Researcher: The target is 8-oxo-dGTP diphosphatase from unclassified Candidatus Omnitrophota.

Target sequence: MTEEAGVVPCGVGVIRREREFLIAQRCAEDTFAHFWEFPGGKKNPGESFEECVARELKEELGIEVRVREKLMDIRKVLDNKIIWLNFYLCEHLSGEPRAIECQNVRWVDVRALKNYAFPPANEIVIDRLIETYA

Starting minibinder sequence: MRRRRGEAERALRLTGGDAAALRRYWIRRMAEGYPAKRRLAEAMSDDDLLQLAVEWYEDDPEERRRVRAVFERARRRRAR

The two are predicted to dock like this:
């Protein structure tokens, strides 16, 4: 009998426009309903993390971005799997962000990010952004 | 960095293991620095709040297990 210790790779876009960052609000029926987060999703086999991020942002928000450097990765240990969050700095290129798979989207000045509720992994990223861009 | 070791024992000591007091304790702790979280956490189910709390101790697996055990014990005492 094979034990599975699944690692689920995810690409997450930290989308920057000057000193503002794009955040998305989770739907009422989701876990941590109404919390905000940086947008992203599960990586498909055969694509790079950069390709995953660009694809997810187009699908979820309808925007084009230039994917820059990796900021960090965070492993979230759940029951019988690990969610491997890979955060990439992105520059907004085009498109008006739309809330396609979430409740709301908002451009937020880096100094105001702490006025929103985030899951713990996102808080680590926010601390880095404040140090860098505030 | 915030020190989080021994948090489960501290929570029990300060609350006596009362479920409602434990819930208020962890909401207050997690909302430090992020005040918007308080209102949302106060509205969460016990299951969702437990998940948020255990994720808050992500980098200490042993403490995470202790926090979960404290929550589960308090819930069982309150429920049937």
């Amino acid at each position: 009998m094979t034990e599975e210790a699944g690692v689920v790779p995810c690409g997450v876009g930290v989308i920057r426009r000057e000193r503002e960052f794009l955040i998305a609000q989770r739907c009422a029926e989701d876990t941590f309903a109404h919390f905000w987060e940086f947008p992203g999703g599960k990586k498909n086999p055969g694509e790079s993390f950069e390709e995953c991020v660009a694809r997810e942002l187009k699908e979820e928000l309808g925007i084009e971005v230039r994917v820059r450097e990796k900021l960090m990765d965070i492993r979230k240990v759940l029951d019988n799997k690990i969610i491997w969050l890979n955060f990439y700095l992105c520059e907004h290129l085009s498109g008006e962000p739309r809330a396609i798979e979430c409740q709301n989207v908002r451009w937020v000045d880096v100094r105001a990010l702490k006025n929103y509720a985030f899951p713990p992994a996102n808080e680590i990223v926010i601390d880095r952004l404040i140090e860098t861009y505030a | 960095m915030r020190r989080r070791r021994g948090e489960a024992e501290r929570a029990l000591r300060l609350t006596g293991g009362d479920a409602a007091a434990l819930r208020r304790y962890w909401i207050r702790r997690m909302a430090e620095g992020y005040p918007a979280k308080r209102r949302l956490a106060e509205a969460m189910s016990d299951d969702d709040l437990l998940q948020l709390a255990v994720e808050w101790y992500e980098d200490d697996p042993e403490e995470r297990r202790r926090v979960r055990a404290v929550f589960e014990r308090a819930r069982r005492r309150r429920a049937r």

Modeller: All structures and binding outcomes here are predictions, with no measurements behind them.

Researcher: Is a binder variant with Tyr34 to Asn, Ala41 to Ser and Trp56 to His going to bind the target worse?

Modeller: No, it is predicted to bind better. In a binder loop, Tyr34 rests against target Lys114, Phe118 and Glu123, whereas Asn hydrogen-bonds to the backbone of target Lys114 and Tyr116, a role suited to its short amide. Ser41 in helix 3 newly grazes target Phe35, and His56 in helix 4 meets target Pro120 more lightly than Trp does. The substitutions share the credit, and this variant becomes the parent, the design on which further changes are made.

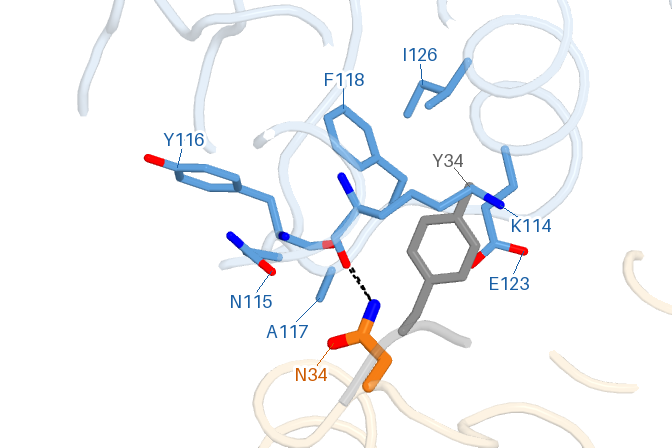
Tyr34 to Asn, with the old side chain gray, the new one orange, and target residues including Lys114, Tyr116 and Glu123 blue. The close-ups each come from a single predicted structure, whose polar contacts are dashed; the text goes by what most predictions agree on, which may be fewer bonds.

Researcher: How do Ala43 to Glu and Tyr57 to Phe alter the way the binder recognises the target?

Modeller: Predicted recognition improves. Neither position 43 in helix 3 nor position 57 in helix 4 touches the target consistently, before or after, so contacts don't explain the gain. Both substitutions are carried into the parent.

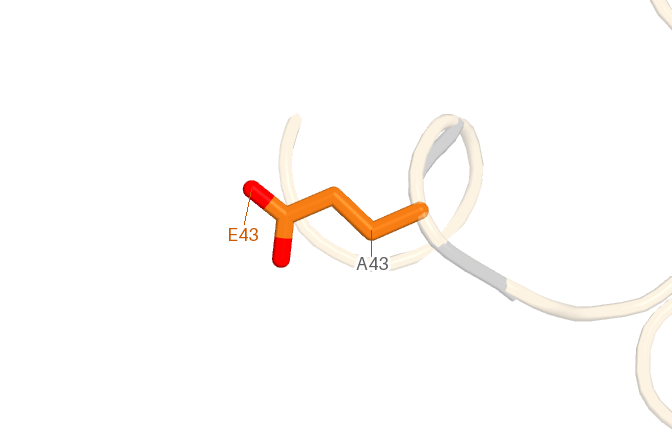
Ala43 to Glu, with no target residue near enough to show.

Researcher: After Leu40 to Ile and Asp48 to Asn, how well does this binder bind?

Modeller: Less well than before, the predictions suggest. Ile40 in helix 3 lies against target His34 and Phe35 just as Leu does, and position 48 in helix 4 still skims target Thr31 and Phe32. Binder Arg64 even gains contact with target Val77. The cost might come from a beta-branched residue in a helix or from the lost negative charge. Neither substitution is kept.

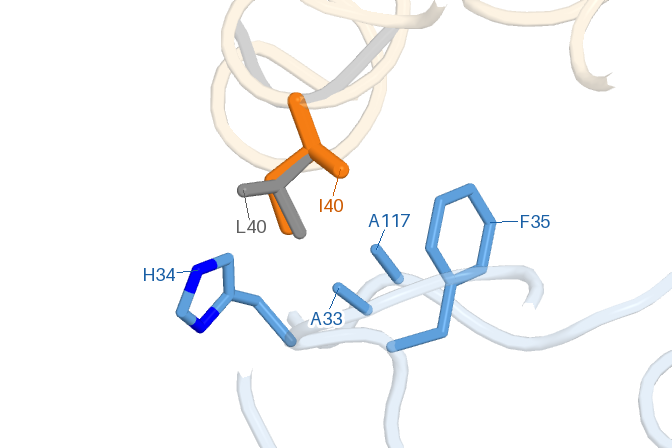
Leu40 to Ile, beside target His34 and Phe35.

Researcher: Is Glu32 to Pro in the binder deleterious to binding?

Modeller: No, it is predicted to be neutral. This loop position has no lasting target contact with either side chain, which may be why it tolerates the rigid proline ring. Binder Arg64 again reaches target Val77, without evident benefit. The parent keeps Glu32.

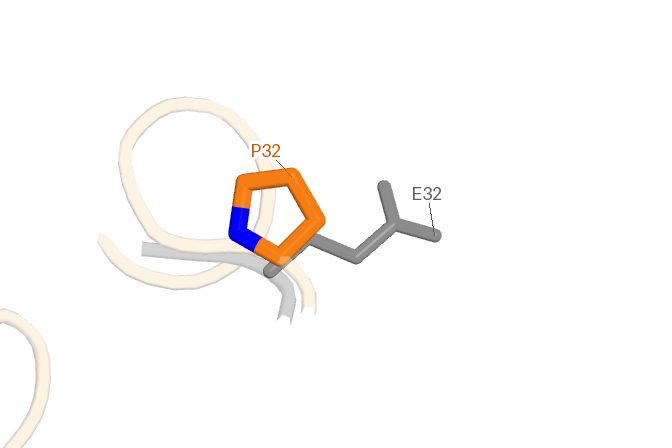
Glu32 to Pro, with no target residue within drawing distance.

Researcher: Does the Asn34 to Phe variant bind more tightly than the parent does?

Modeller: No, it is expected to bind far less tightly. Phe has no side-chain group that can replace Asn's hydrogen bonds to the backbone of target Lys114 and Tyr116. That is a plausible cause, but the variant cannot be placed reliably on the target, so its contacts are unknown. Asn34 stays.

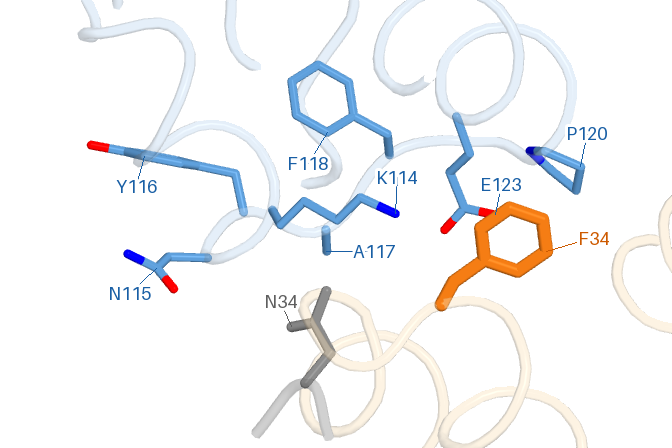
Asn34 to Phe, with the variant overlaid on the parent's pose near target Lys114, Tyr116 and Phe118.

Researcher: How does a variant with Asn34 to Val, Asp48 to Met and Leu52 to Val stack up against the parent?

Modeller: Far behind it on predicted binding, with no trustworthy bound arrangement. Val34 cannot make the amide's hydrogen bonds, and Val52 shortens a helix 4 side chain that nestles among target Phe32, Phe35 and Pro120. Met48 replaces a residue that only brushes target Thr31 and Phe32. Any of them could contribute, and all are dropped.

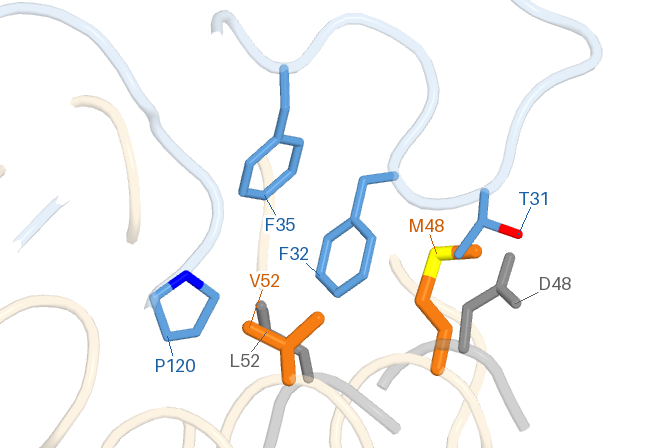
Leu52 to Val and Asp48 to Met, with target Thr31, Phe32, Phe35 and Pro120.

Researcher: Is the variant with Leu40 to Ile and Gln51 to Leu going to bind worse?

Modeller: Yes, far worse in the predictions. Ile40 retains contact with target His34 and Phe35, and Leu51 in helix 4 sits on target Phe32 as Gln does. Nearby, binder Glu55 leaves target Phe32 and hydrogen-bonds to the backbone of target Ala121. Disturbed packing around that ring may be the cost, though neither substitution is tested alone. The parent is unchanged.

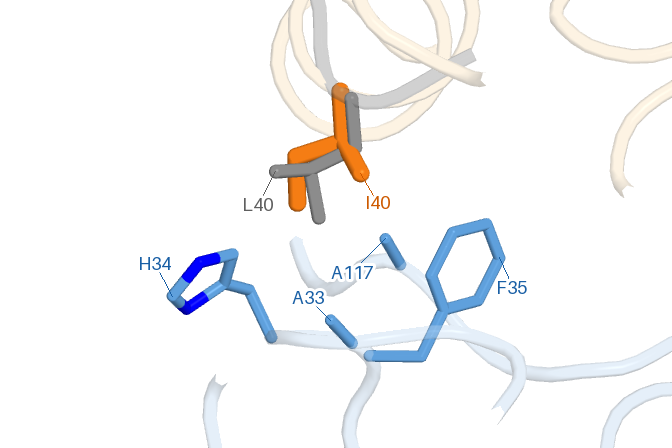
Leu40 to Ile, near target Ala33, His34, Phe35 and Ala117.

Researcher: How does Asp59 to Phe alter recognition of the target?

Modeller: Modelled recognition improves greatly. Neither Asp nor Phe at this binder loop position holds a target contact, but Arg64 in helix 5 gains hydrogen bonds to the backbone of target Val77 and Leu78. Swapping a carboxylate for an aromatic ring may settle the loop and the following helix, so the benefit looks indirect. This variant is the new parent.

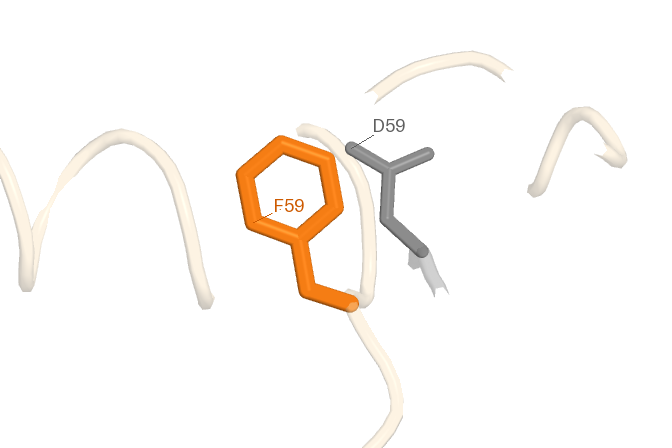
Asp59 to Phe, with no target residue close enough to appear.

Researcher: After Asn34 to Tyr, which restores the starting residue, how well does the binder bind?

Modeller: Probably less well, according to the prediction. Tyr contacts target Lys114, Phe118, Glu123 and Ile126, and hydrogen-bonds to target Asp127 and the Glu123 backbone. However, Asn's bonds to the Lys114 and Tyr116 backbone disappear. Binder Ala36 regains target Tyr116, while binder Lys37 loses target Ala117. I infer that a small amide fits this stretch of backbone better than a ring with broader contacts. The parent retains Asn.

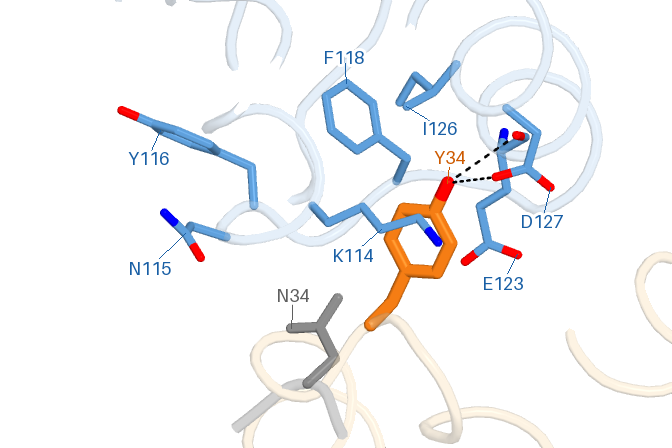
Asn34 to Tyr, among target Lys114, Phe118, Glu123, Ile126 and Asp127.

Researcher: Is Asn34 to Arg together with His56 to Arg deleterious to binding?

Modeller: Yes, it is computed to be strongly deleterious. Arg34 trades the backbone hydrogen bonds for a salt bridge with target Glu123, while bringing its positive charge close to target Lys114. Arg56 stays on target Pro120, like His. Binder Lys37 gains a hydrogen bond to the target's Phe118 backbone, but helix 5 loses its polar links: Arg64's backbone bonds and the parent's salt bridge from Arg68 to target Asp79. Repulsion at position 34 may contribute, but the blame cannot be divided. Both are discarded.

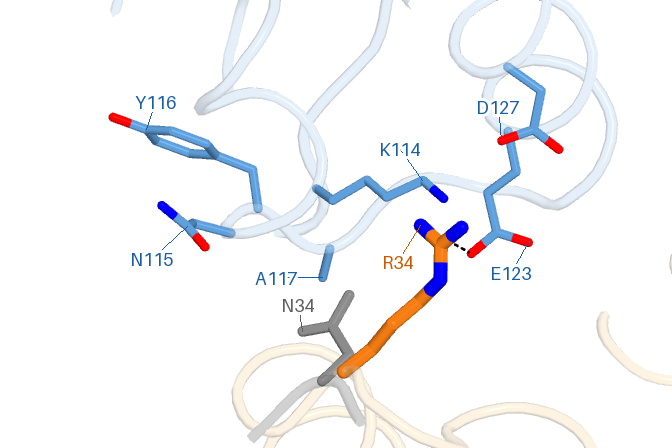
Asn34 to Arg, near target Lys114, Tyr116 and Glu123.

Researcher: Does the Glu55 to Phe variant bind more tightly than the parent?

Modeller: No, its predicted binding is much weaker. In helix 4, Glu55 lies against target Phe32, Lys76 and Pro120. Phe keeps those, adds target Leu78 and makes a backbone hydrogen bond to Lys76, which also forms a salt bridge with binder Glu58. Yet the polar links from Arg64 and Arg68 vanish. Glutamate's shape, or its negative charge near Lys76, may suit the site better than a bulky ring. Glu55 remains.

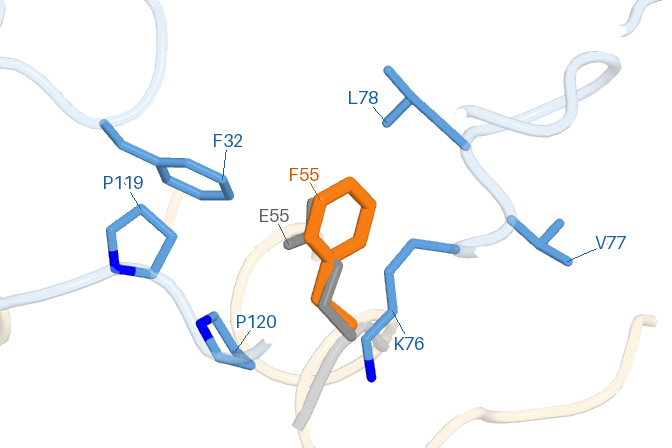
Glu55 to Phe, with target Phe32, Lys76, Leu78 and Pro120.

Researcher: How does the variant with Lys37 to Phe and Arg64 to Glu compare with the parent on binding?

Modeller: It is predicted to fall far behind. Phe37 in helix 3 preserves Lys's packing against target Phe35 and Ala117 but cannot make its salt bridge with Glu123. Glu64 lets go of target Val77 and Leu78, and binder Arg68 parts from target Asp79. Removing positive charge near these acidic residues is a possible cause, though the substitutions' effects aren't separated. Neither is adopted.

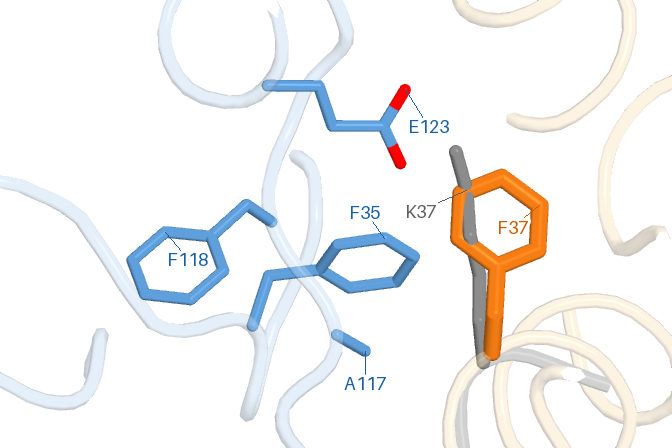
Lys37 to Phe, beside target Phe35, Ala117, Phe118 and Glu123.

Researcher: Is the Glu55 to Ser variant going to bind worse?

Modeller: Yes, it is expected to bind much worse. Ser still touches target Pro120 but no longer reaches Phe32 or Lys76, and the helix 5 polar links are lost again. Since both a small residue and a large aromatic one fare badly, the site seems to favor glutamate's combination of reach, flexibility and charge. The parent stands.

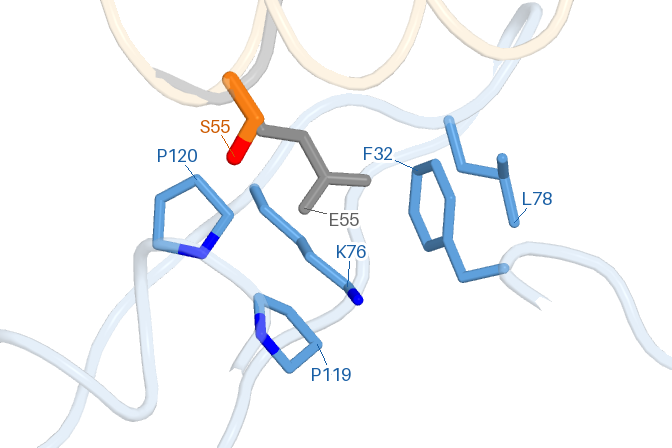
Glu55 to Ser, near target Phe32, Lys76 and Pro120.

Researcher: How does Arg64 to Met alter recognition?

Modeller: Predicted recognition is essentially unchanged. Met gives up Arg's packing on target Val77 and its hydrogen bonds to the Val77 and Leu78 backbone, and binder Arg68 loses its salt bridge too. These links therefore look dispensable. That casts doubt on them as the reason Phe59 helps, or as the reason the Glu55 substitutions hurt. The parent keeps Arg64.

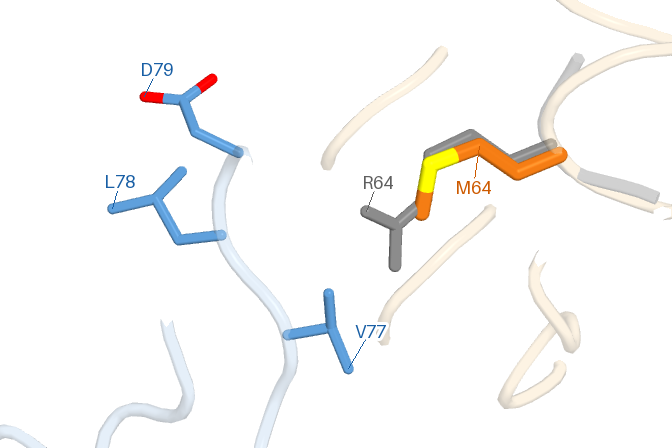
Arg64 to Met, beside target Val77, Leu78 and Asp79.

Researcher: After Asn34 to Ser, Glu55 to Ser and Arg68 to Trp, how well does the binder bind?

Modeller: Far less well than before, as modelled. Ser34 fails to hold the target backbone, Ser55 retains only target Pro120, and Trp68 loses the salt bridge to target Asp79 with nothing in its place. Binder Arg64's backbone bonds also go. Glu55 to Ser is very costly alone, so the others' share is unclear. None is carried forward.

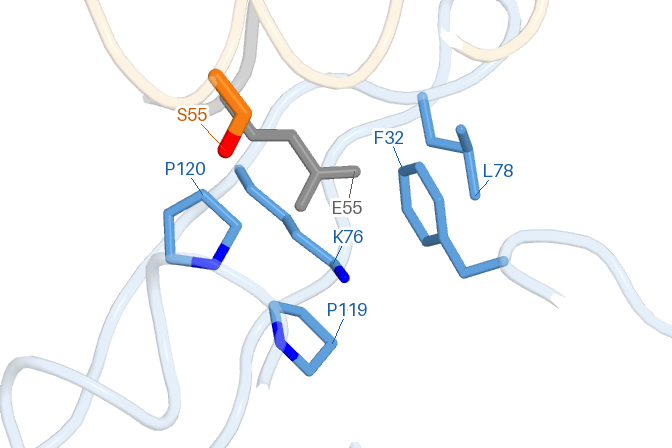
Glu55 to Ser, with target Phe32, Lys76, Leu78 and Pro120.

Researcher: Is Leu52 to Phe with Arg64 to Tyr deleterious to binding?

Modeller: Yes, severely so in the predictions, and no dependable pose emerges. Phe may be too bulky for Leu's place among target Phe32, Phe35 and Pro120. Tyr64 replaces the Arg that bonds to the backbone of target Val77 and Leu78. Tolerance of Met there points suspicion at position 52, but Tyr could carry its own cost. Both are left out.

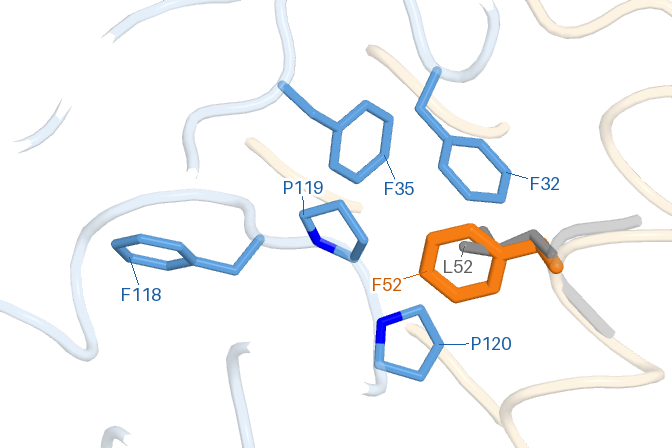
Leu52 to Phe, among target Phe32, Phe35 and Pro120.

Researcher: Which design is best overall?

Modeller: The parent carrying Tyr34 to Asn, Ala41 to Ser, Ala43 to Glu, Trp56 to His, Tyr57 to Phe and Asp59 to Phe. It is predicted to bind far better than the start, with a confidently modelled interface.

Final sequence: MRRRRGEAERALRLTGGDAAALRRYWIRRMAEGNPAKRRLSEEMSDDDLLQLAVEHFEFDPEERRRVRAVFERARRRRAR

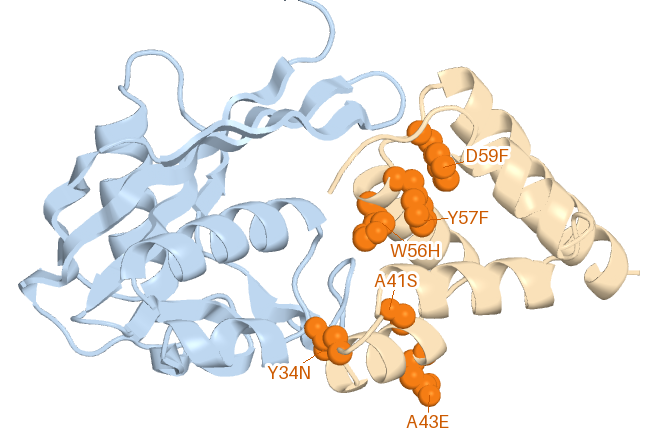
The whole final complex, with the target pale blue, the binder pale orange and side chains that differ from the start as orange spheres.

Researcher: What does this target want from a binder?

Modeller: The predictions favor close packing over target Phe32, His34, Phe35 and Pro120, supplied by the binder's aliphatic Leu40, Met44 and Leu52 alongside polar Gln51 and His56. The clearest preferences are a short amide at binder position 34, bonding to the backbone of target Lys114 and Tyr116, and glutamate at 55, reaching target Phe32 and Lys76. Phe is strongly favored over Asp at 59, despite lacking direct contact. A positive residue at 37 facing target Glu123 looks useful, on less direct evidence, while the polar links from helix 5 appear optional.

The predictions argue against aromatic residues at 34 and against Phe or Ser at 55. Changes at 40, 51 and 52 also warrant caution, though they appear only in combinations. Extra contacts alone are a poor guide to better predicted binding.